The target is a PqqD family protein from Xanthomonadaceae.

Target sequence: MTVTTQSVTLASKVVASDDVLMQAVGDEVVLLDLASERYFGLDPVGTRIWELLPEREDLAAIHLALCDEFAAEPSRIEQDLLSLVQTLSEAGLVKVA

Starting binder sequence: SMRAKLEARLMEIIQELLKILAKPDNKKERRRLRKVVEEFLAEVEAMGEYPDIAETLRRLIRTLEKPKEPVNDELGREGGGALNQ

Structure prediction before any mutation:
């Protein structure tokens, strides 16, 4: 057991943590994590990624959906997706399988 | 049942809390809700049979005292990030 933080890749399967509650406000989202007693805001892009988590099997599928929706280069979209998911995982808001 | 009534009240409070937390400049509303939650907690503690609900209420009170956490404010912002087009 040499890794205490799970690496996030496009092969990763990501779901919301069980105790995370969500409220949409306009095109943004507030997330409440009762376990850590913290709340977070996601901008419109992060909100779109959050919405896709239950809709797609893994991050590769989410990456494909984002490439269809945004005009940026696929490699840059991948970097932003993985970075956000890593941040959410470190905050305890998602579980990575 | 009593558990069902307490859980319904808790759910109402959680929904109100989420709406308040989503607003900018919500200090007065957070203070008001905190008092409501504290009163409910006292009721639940007096019953002595619902420690899980009491703990959830304590977590809500502590959440109402904290500022919003930053989440990757740099996502897509520096260098004109791909997903903020």
């Amino acid at each position: 057991m040499t890794v205490t933080t799970q690496s996030v890749t496009l092969a990763s399967k990501v779901v919301a943590s069980d105790d995370v509650l969500m409220q949409a406000v306009g095109d943004e989202v507030v997330l409440l994590d009762l376990a850590s007693e913290r709340y977070f805001g996601l901008d419109p892009v992060g909100t779109r990624i959050w919405e896709l988590l239950p809709e797609r099997e893994d991050l590769a599928a989410i990456h494909l959906a984002l490439c269809d929706e945004f005009a940026a280069e696929p490699s840059r979209i991948e970097q932003d997706l993985l970075s956000l998911v890593q941040t959410l995982s470190e905050a305890g808001l998602v579980k990575v399988a | 049942s009593m558990r069902a009534k307490l859980e319904a009240r808790l759910m109402e409070i959680i929904q109100e809390l989420l709406k308040i937390l989503a607003k900018p400049d919500n200090k007065k509303e957070r203070r008001r809700l905190r008092k409501v939650v504290e009163e409910f907690l006292a009721e639940v503690e007096a019953m002595g049979e619902y420690p899980d609900i009491a703990e959830t209420l304590r977590r809500l009170i502590r959440t109402l005292e904290k500022p919003k956490e930053p989440v990757n404010d740099e996502l897509g912002r520096e260098g004109g990030g791909a997903l903020n087009q």

All structures here are computed, and whether a swap helps or hurts binding is likewise a prediction that no measurement has confirmed.

The first variant makes the swap K68->P in a binder loop, and predicted binding is reduced. K68 lies against the target's Y39 and F40 and hydrogen-bonds to Y39 through its backbone. The proline variant cannot be placed reliably, so there are no new contacts to read. Proline lacks an amide hydrogen and restricts the backbone, which may suit this approach to a target strand poorly.

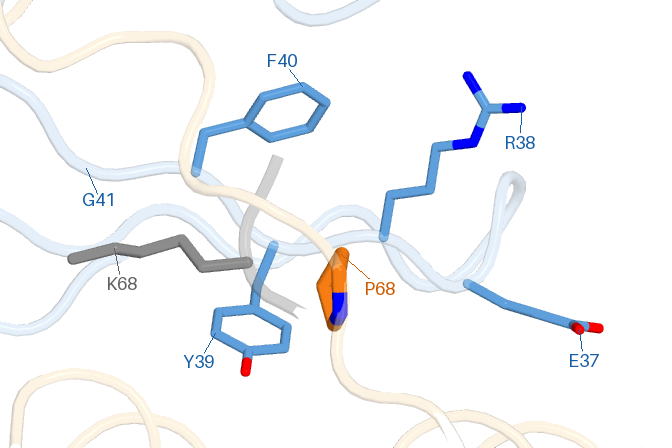
K68->P laid onto the earlier design's pose, with the old side chain gray, the new one orange and target residues E37 to G41 blue. Throughout, dashed lines are the polar contacts of just the one model drawn; the description keeps to bonds found in a majority of the models.

With K68->I at the same position, predicted binding is essentially unchanged. Isoleucine keeps the lysine's contacts and adds the target's G41, which also forms backbone hydrogen bonds with binder E69 and V71. Meanwhile, binder K66 loses its salt bridge to target E37, so gains and losses may cancel. The starting design remains the running best.

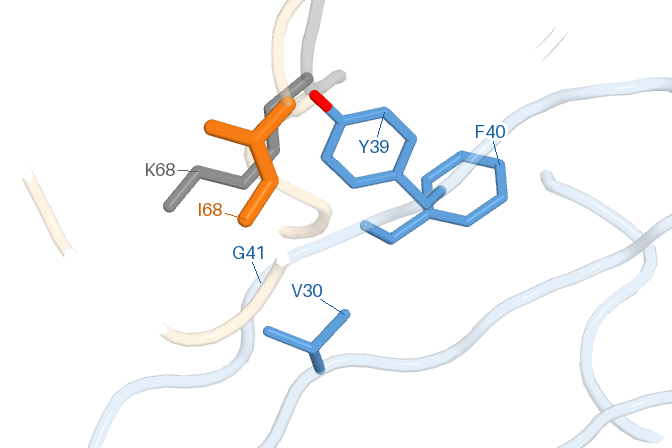
K68->I beside the target's V30, Y39, F40 and G41.

V71->I, in the binder's strand, leaves the modelled interaction about as strong as before. Valine rests on the target's F40 and L42. Isoleucine reaches further, to T87 and L88 on a target helix, and binder N72 settles against target L42 and D43. Valine apparently already covers the part of this hydrophobic patch that matters.

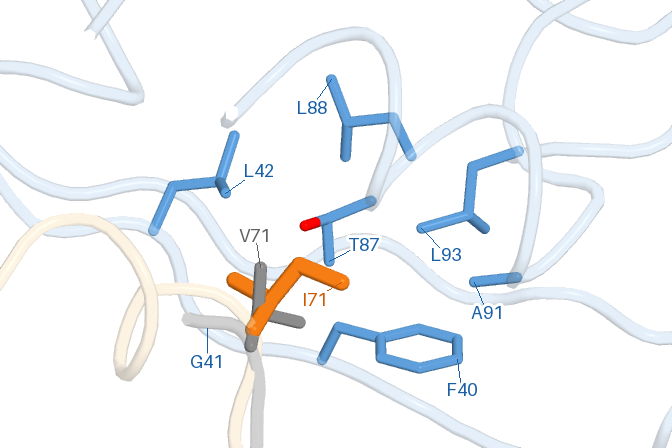
V71->I among target residues including F40, L42, T87 and L88.

Near the binder's C terminus, the loop swap L83->F makes no real difference to predicted binding. Leucine touches only the target's V45, whereas phenylalanine also meets I49, L66, F70, I77 and D80. An aromatic ring seems a reasonable match for this largely nonpolar surface, and the contacts do not explain why it brings no benefit.

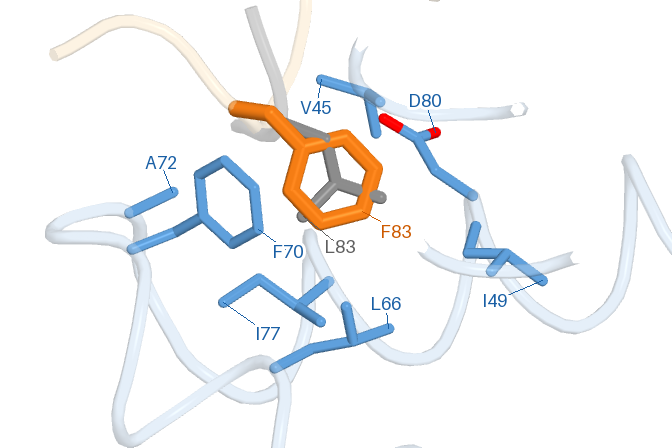
L83->F with target residues including V45, I49, L66, F70 and I77.

Predicted binding also holds steady with R59->K, in the binder's third helix. Arginine forms a salt bridge with the target's E37 and hydrogen-bonds to the backbone of L34 and A35. Lysine merely lies against E37. Those polar bonds may contribute little, perhaps because water competes for them, or a nearby positive charge may be enough.

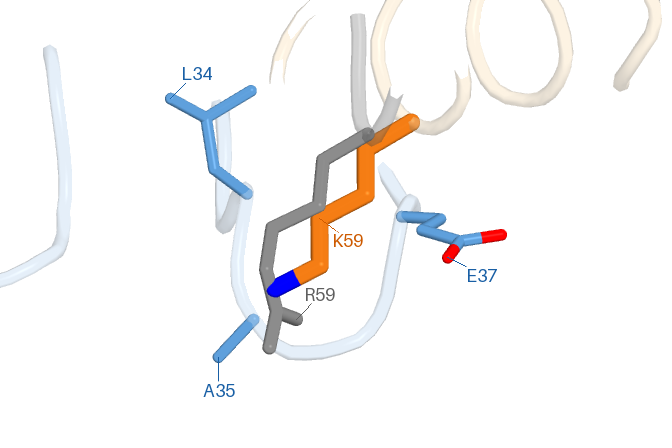
R59->K next to the target's L34, A35 and E37.

The variant E69->L changes the binder's strand, and the modelled interaction stays level. Both side chains lie against the target's R38 and F40, and both residues pair with Y39 backbone to backbone. That pairing needs no particular side chain, which probably explains why the charge is dispensable.

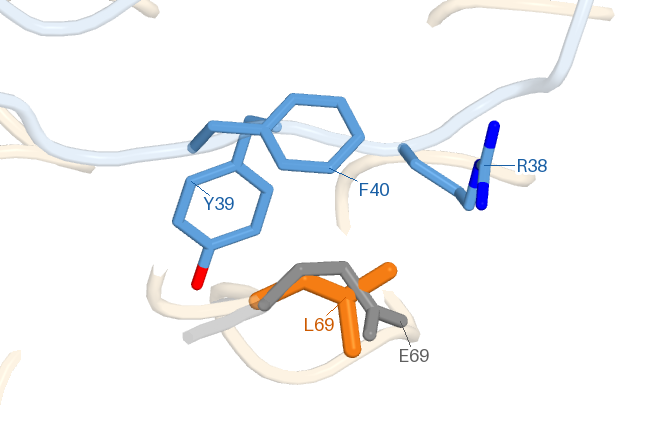
E69->L alongside the target's R38, Y39 and F40.

Combining K68->P with V71->I makes the modelled interaction weaker. The original binder residues together cover the target's Y39, F40 and L42, but this variant has no dependable docked arrangement. Since V71->I alone is neutral and K68->P alone is unfavorable, the proline is the likely cause.

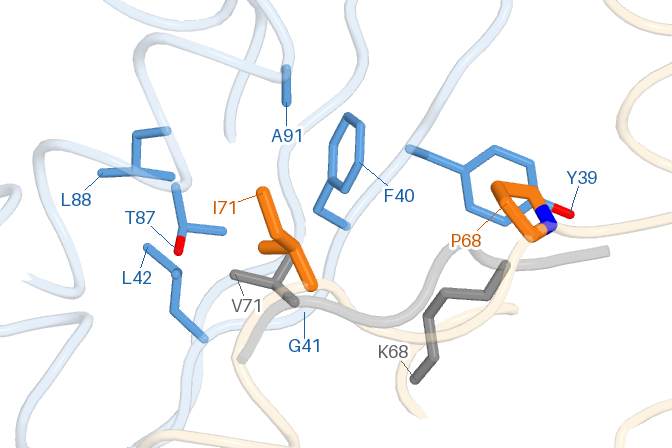
K68->P and V71->I with target residues including Y39, F40, L42 and T87.

N72->T, in the loop after the binder's strand, leaves predicted binding where it was. Asparagine only grazes the target's L84 and T87, and threonine makes no lasting contact, so little seems to be at stake. The salt bridge from binder R59 to target E37 also disappears without evident cost. The running best is still the starting design.

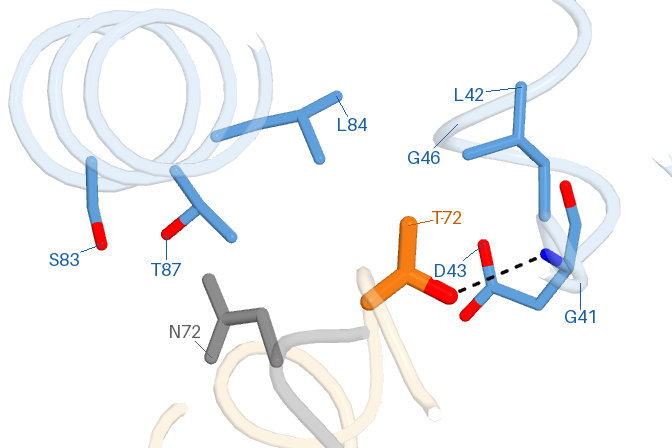
N72->T near target residues including L42, D43, L84 and T87.

The next variant pairs the loop swaps K68->I and D73->S, and predicted binding is greatly improved. Binder D73 has no stable partner, whereas serine hydrogen-bonds to the target's D43 through both side chain and backbone, and touches V45. I68 lies along target Y39, F40 and G41, though without the backbone bond to Y39. The binder shifts: its T63 meets target Y39, and its E69 and V71 pair with the backbone of target G41. Binder R59 loses its bond to target L34, and binder K66 its salt bridge to target E37.

K68->I alone gives the G41 pairing without a predicted gain, so D73->S makes the difference, although it may need I68 to do so. Plausibly, serine offers D43 a hydrogen-bond donor where aspartate offered a repelling charge. Both swaps are carried forward in the new running best.

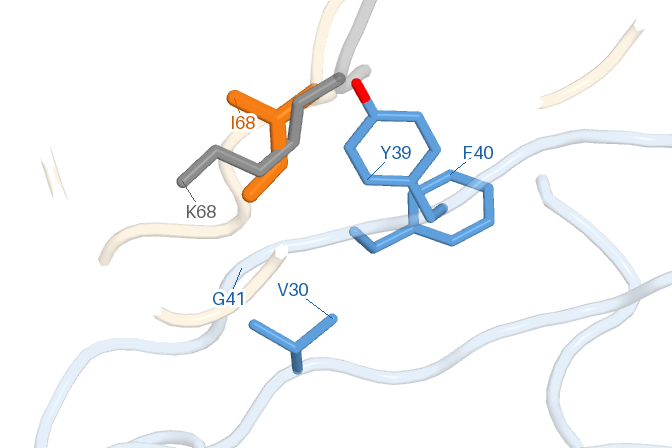
K68->I in the paired variant, with the target's V30, Y39, F40 and G41.

On this background, R77->K in the binder's fourth helix has no appreciable effect on predicted binding. Neither arginine nor lysine holds a contact with the target, and the charge is conserved. Binder N84 comes to rest against target F70, but the swap is not kept.

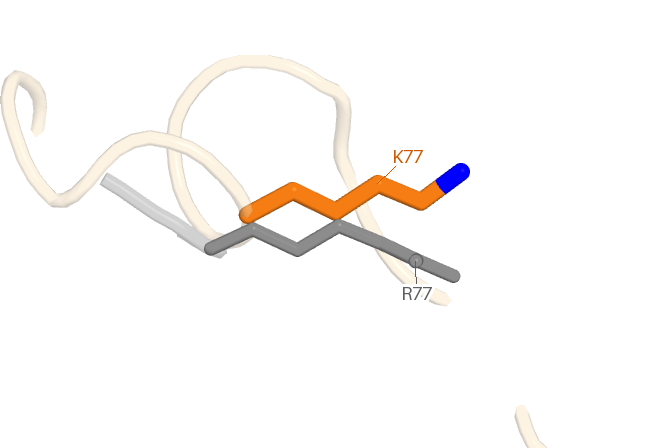
R77->K, with no target residue close enough to be drawn.

With R30->K, in the binder's second helix, the modelled interaction gets stronger. R30 hydrogen-bonds to the target's Y39 in the starting design, but only brushes it in the running best. Lysine restores that bond, perhaps because its shorter side chain and compact amine fit the shifted binder better. This variant becomes the running best.

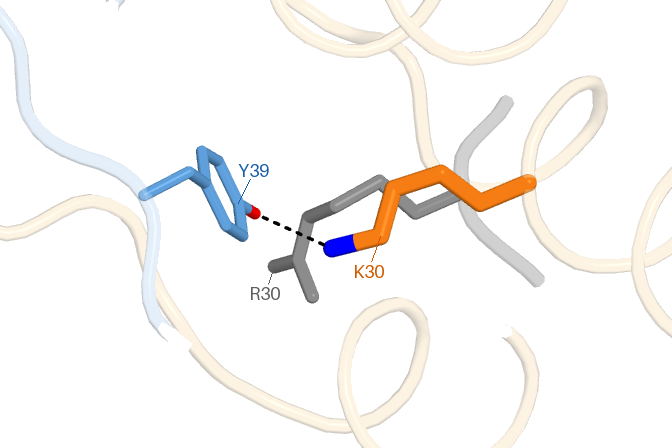
R30->K and the target's Y39.

Predicted binding is unchanged by the binder loop swap P67->K. Proline and lysine alike make only glancing contact with the target's Y39, suggesting that neither the ring's rigidity nor an added charge matters much here. The running best keeps P67.

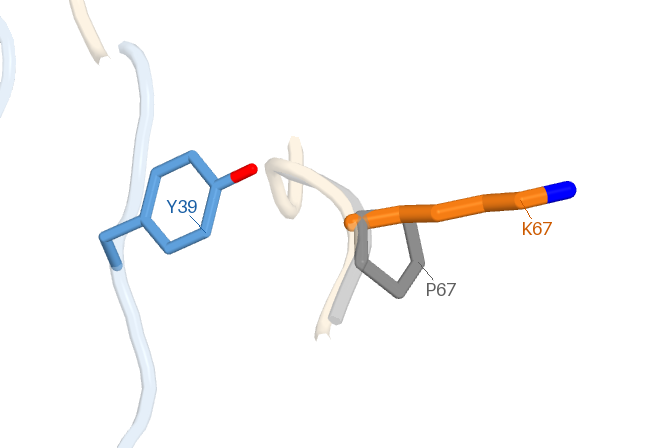
P67->K beside the target's Y39.

L60->I, in the binder's third helix, improves predicted binding. Either isomer sits against the target's L34, and the differences appear in the binder's first helix, where I14 now reaches target L34 and binder L21 reaches target L32. Moving the side chain's branch point may let the helices close more snugly around these exposed leucines. I60 joins the running best.

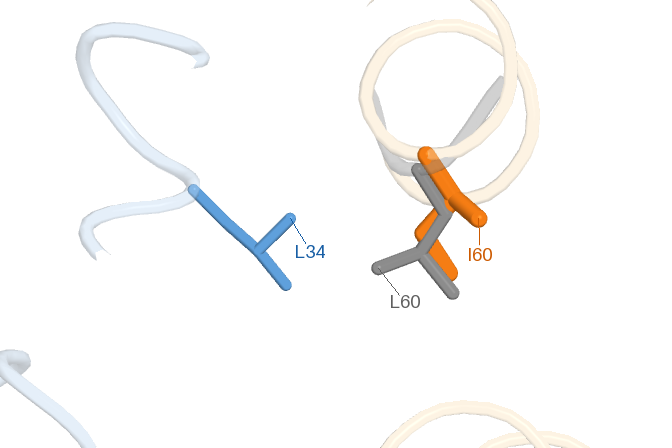
L60->I against the target's L34.

The swap L21->W, in the binder's first helix, makes the modelled interaction much weaker. This leucine nestles against the target's L32 and Y39, and with tryptophan the complex can no longer be modelled with confidence. The likeliest reading is that the bulky indole does not fit the space leucine fills, and L21 stays.

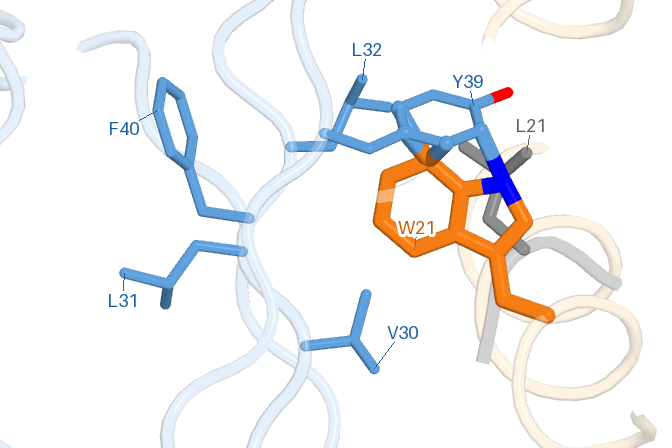
L21->W with target residues including V30, L32, Y39 and F40.

One position along that helix, A22->L reduces predicted binding. Alanine sits close to the target's Q23 and V30, while leucine leaves Q23 and spreads over V25, E28, V29 and V30. Elsewhere, binder I14 and L21 lose target L34 and L32 respectively, and binder V71 loses a backbone bond to target D43. The larger side chain seems to prop the helix away from its seat, so the running best retains alanine.

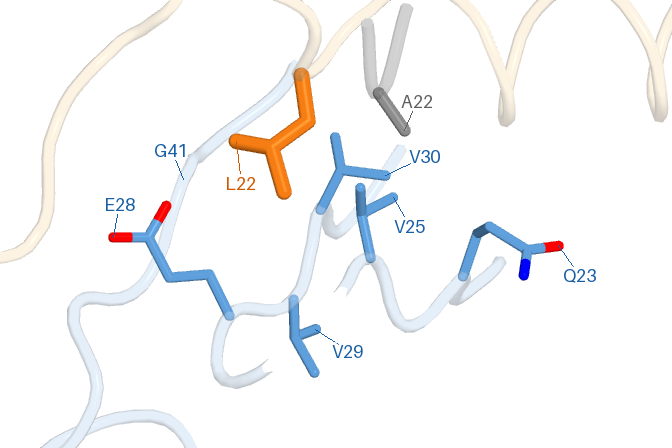
A22->L among target residues including Q23, V25, E28, V29 and V30.

In the binder's tail, N84->H leaves the modelled interaction much the same. Asparagine lies along the target's E69, F70 and A71 and hydrogen-bonds to their backbone, whereas histidine scarcely reaches E69. The contacts do not explain why this loss is tolerated, though a mobile tail might contribute less than a static model suggests. N84 is retained.

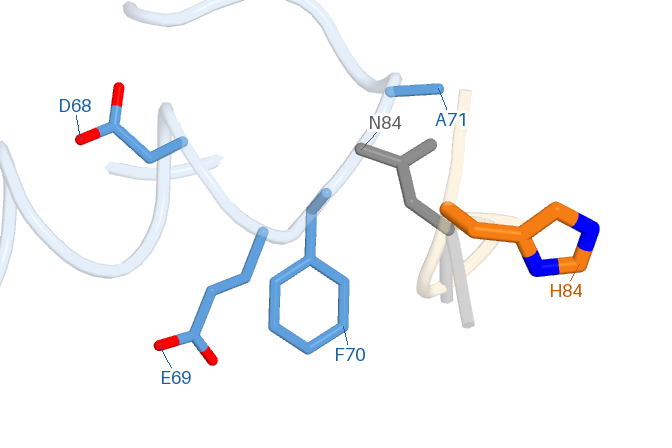
N84->H near the target's D68, E69, F70 and A71.

Together, E78->R in the binder's fourth helix and L83->I in its tail produce no clear change in predicted binding. E78 forms a salt bridge with the target's R76, and arginine puts a like charge there instead. Binder residue 83 moves from target F70 to E69. Either the salt bridge is worth little or the swaps offset each other, and neither is carried forward.

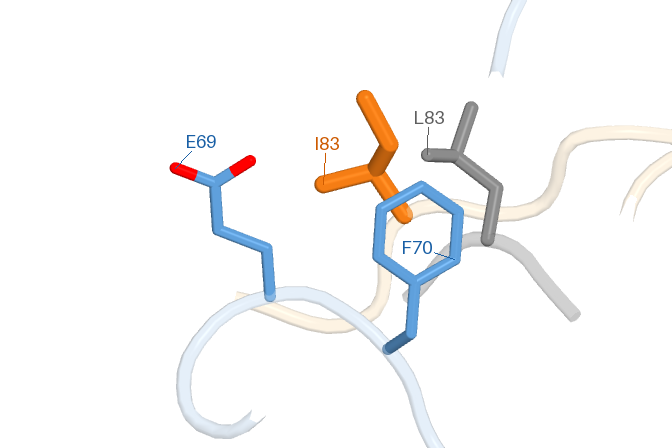
L83->I in the paired variant, with the target's E69 and F70.

With L18->Y, in the binder's first helix, predicted binding is sharply reduced. Leucine fits against the target's L21, M22, Q23 and L32, while tyrosine keeps only Q23 and L32. Its long, flat ring and polar hydroxyl probably match this largely nonpolar strand surface less well than a compact aliphatic group does.

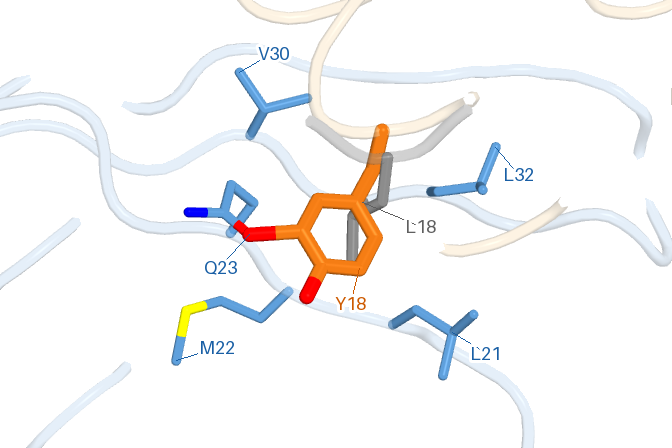
L18->Y with the target's L21, M22, Q23, V30 and L32.

The best design overall carries R30->K, L60->I, K68->I and D73->S, and its modelled interaction is far stronger than that of the starting design.

Final binder sequence: SMRAKLEARLMEIIQELLKILAKPDNKKEKRRLRKVVEEFLAEVEAMGEYPDIAETLRRIIRTLEKPIEPVNSELGREGGGALNQ

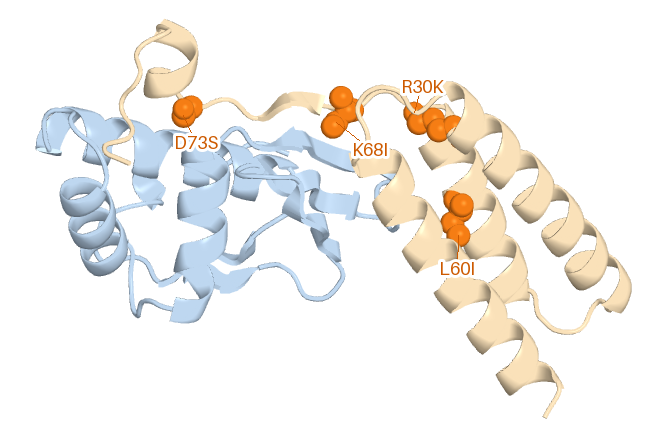
The whole final complex, with the target pale blue, the binder pale orange and the side chains that differ from the start as orange spheres.

The predictions favor a binder that fits compact hydrophobic side chains onto the target's strands, around its L21, V30, L32, L34 and Y39. On the binder, that means leucine at 18 and 21, alanine at 22 and isoleucine at 60. They also favor lysine at binder position 30, within hydrogen-bonding reach of target Y39. Alongside this patch, binder residues 69 and 71 pair with the target's backbone from Y39 to D43, and the preferred design flanks them with isoleucine at 68 and a small hydrogen-bond donor, serine, at 73.

What to avoid in the binder, by the same predictions, is extra bulk on the first helix, especially aromatic rings at 18 or 21, along with proline at 68 and probably an acid at 73 facing target D43. Binder positions 59, 67, 69, 71, 72, 77, 78, 83 and 84 tolerate the swaps tried, even where contacts come or go. This target is expected to reward a close fit on its strands and a suitable partner for D43 more than extra contacts from the binder's tail.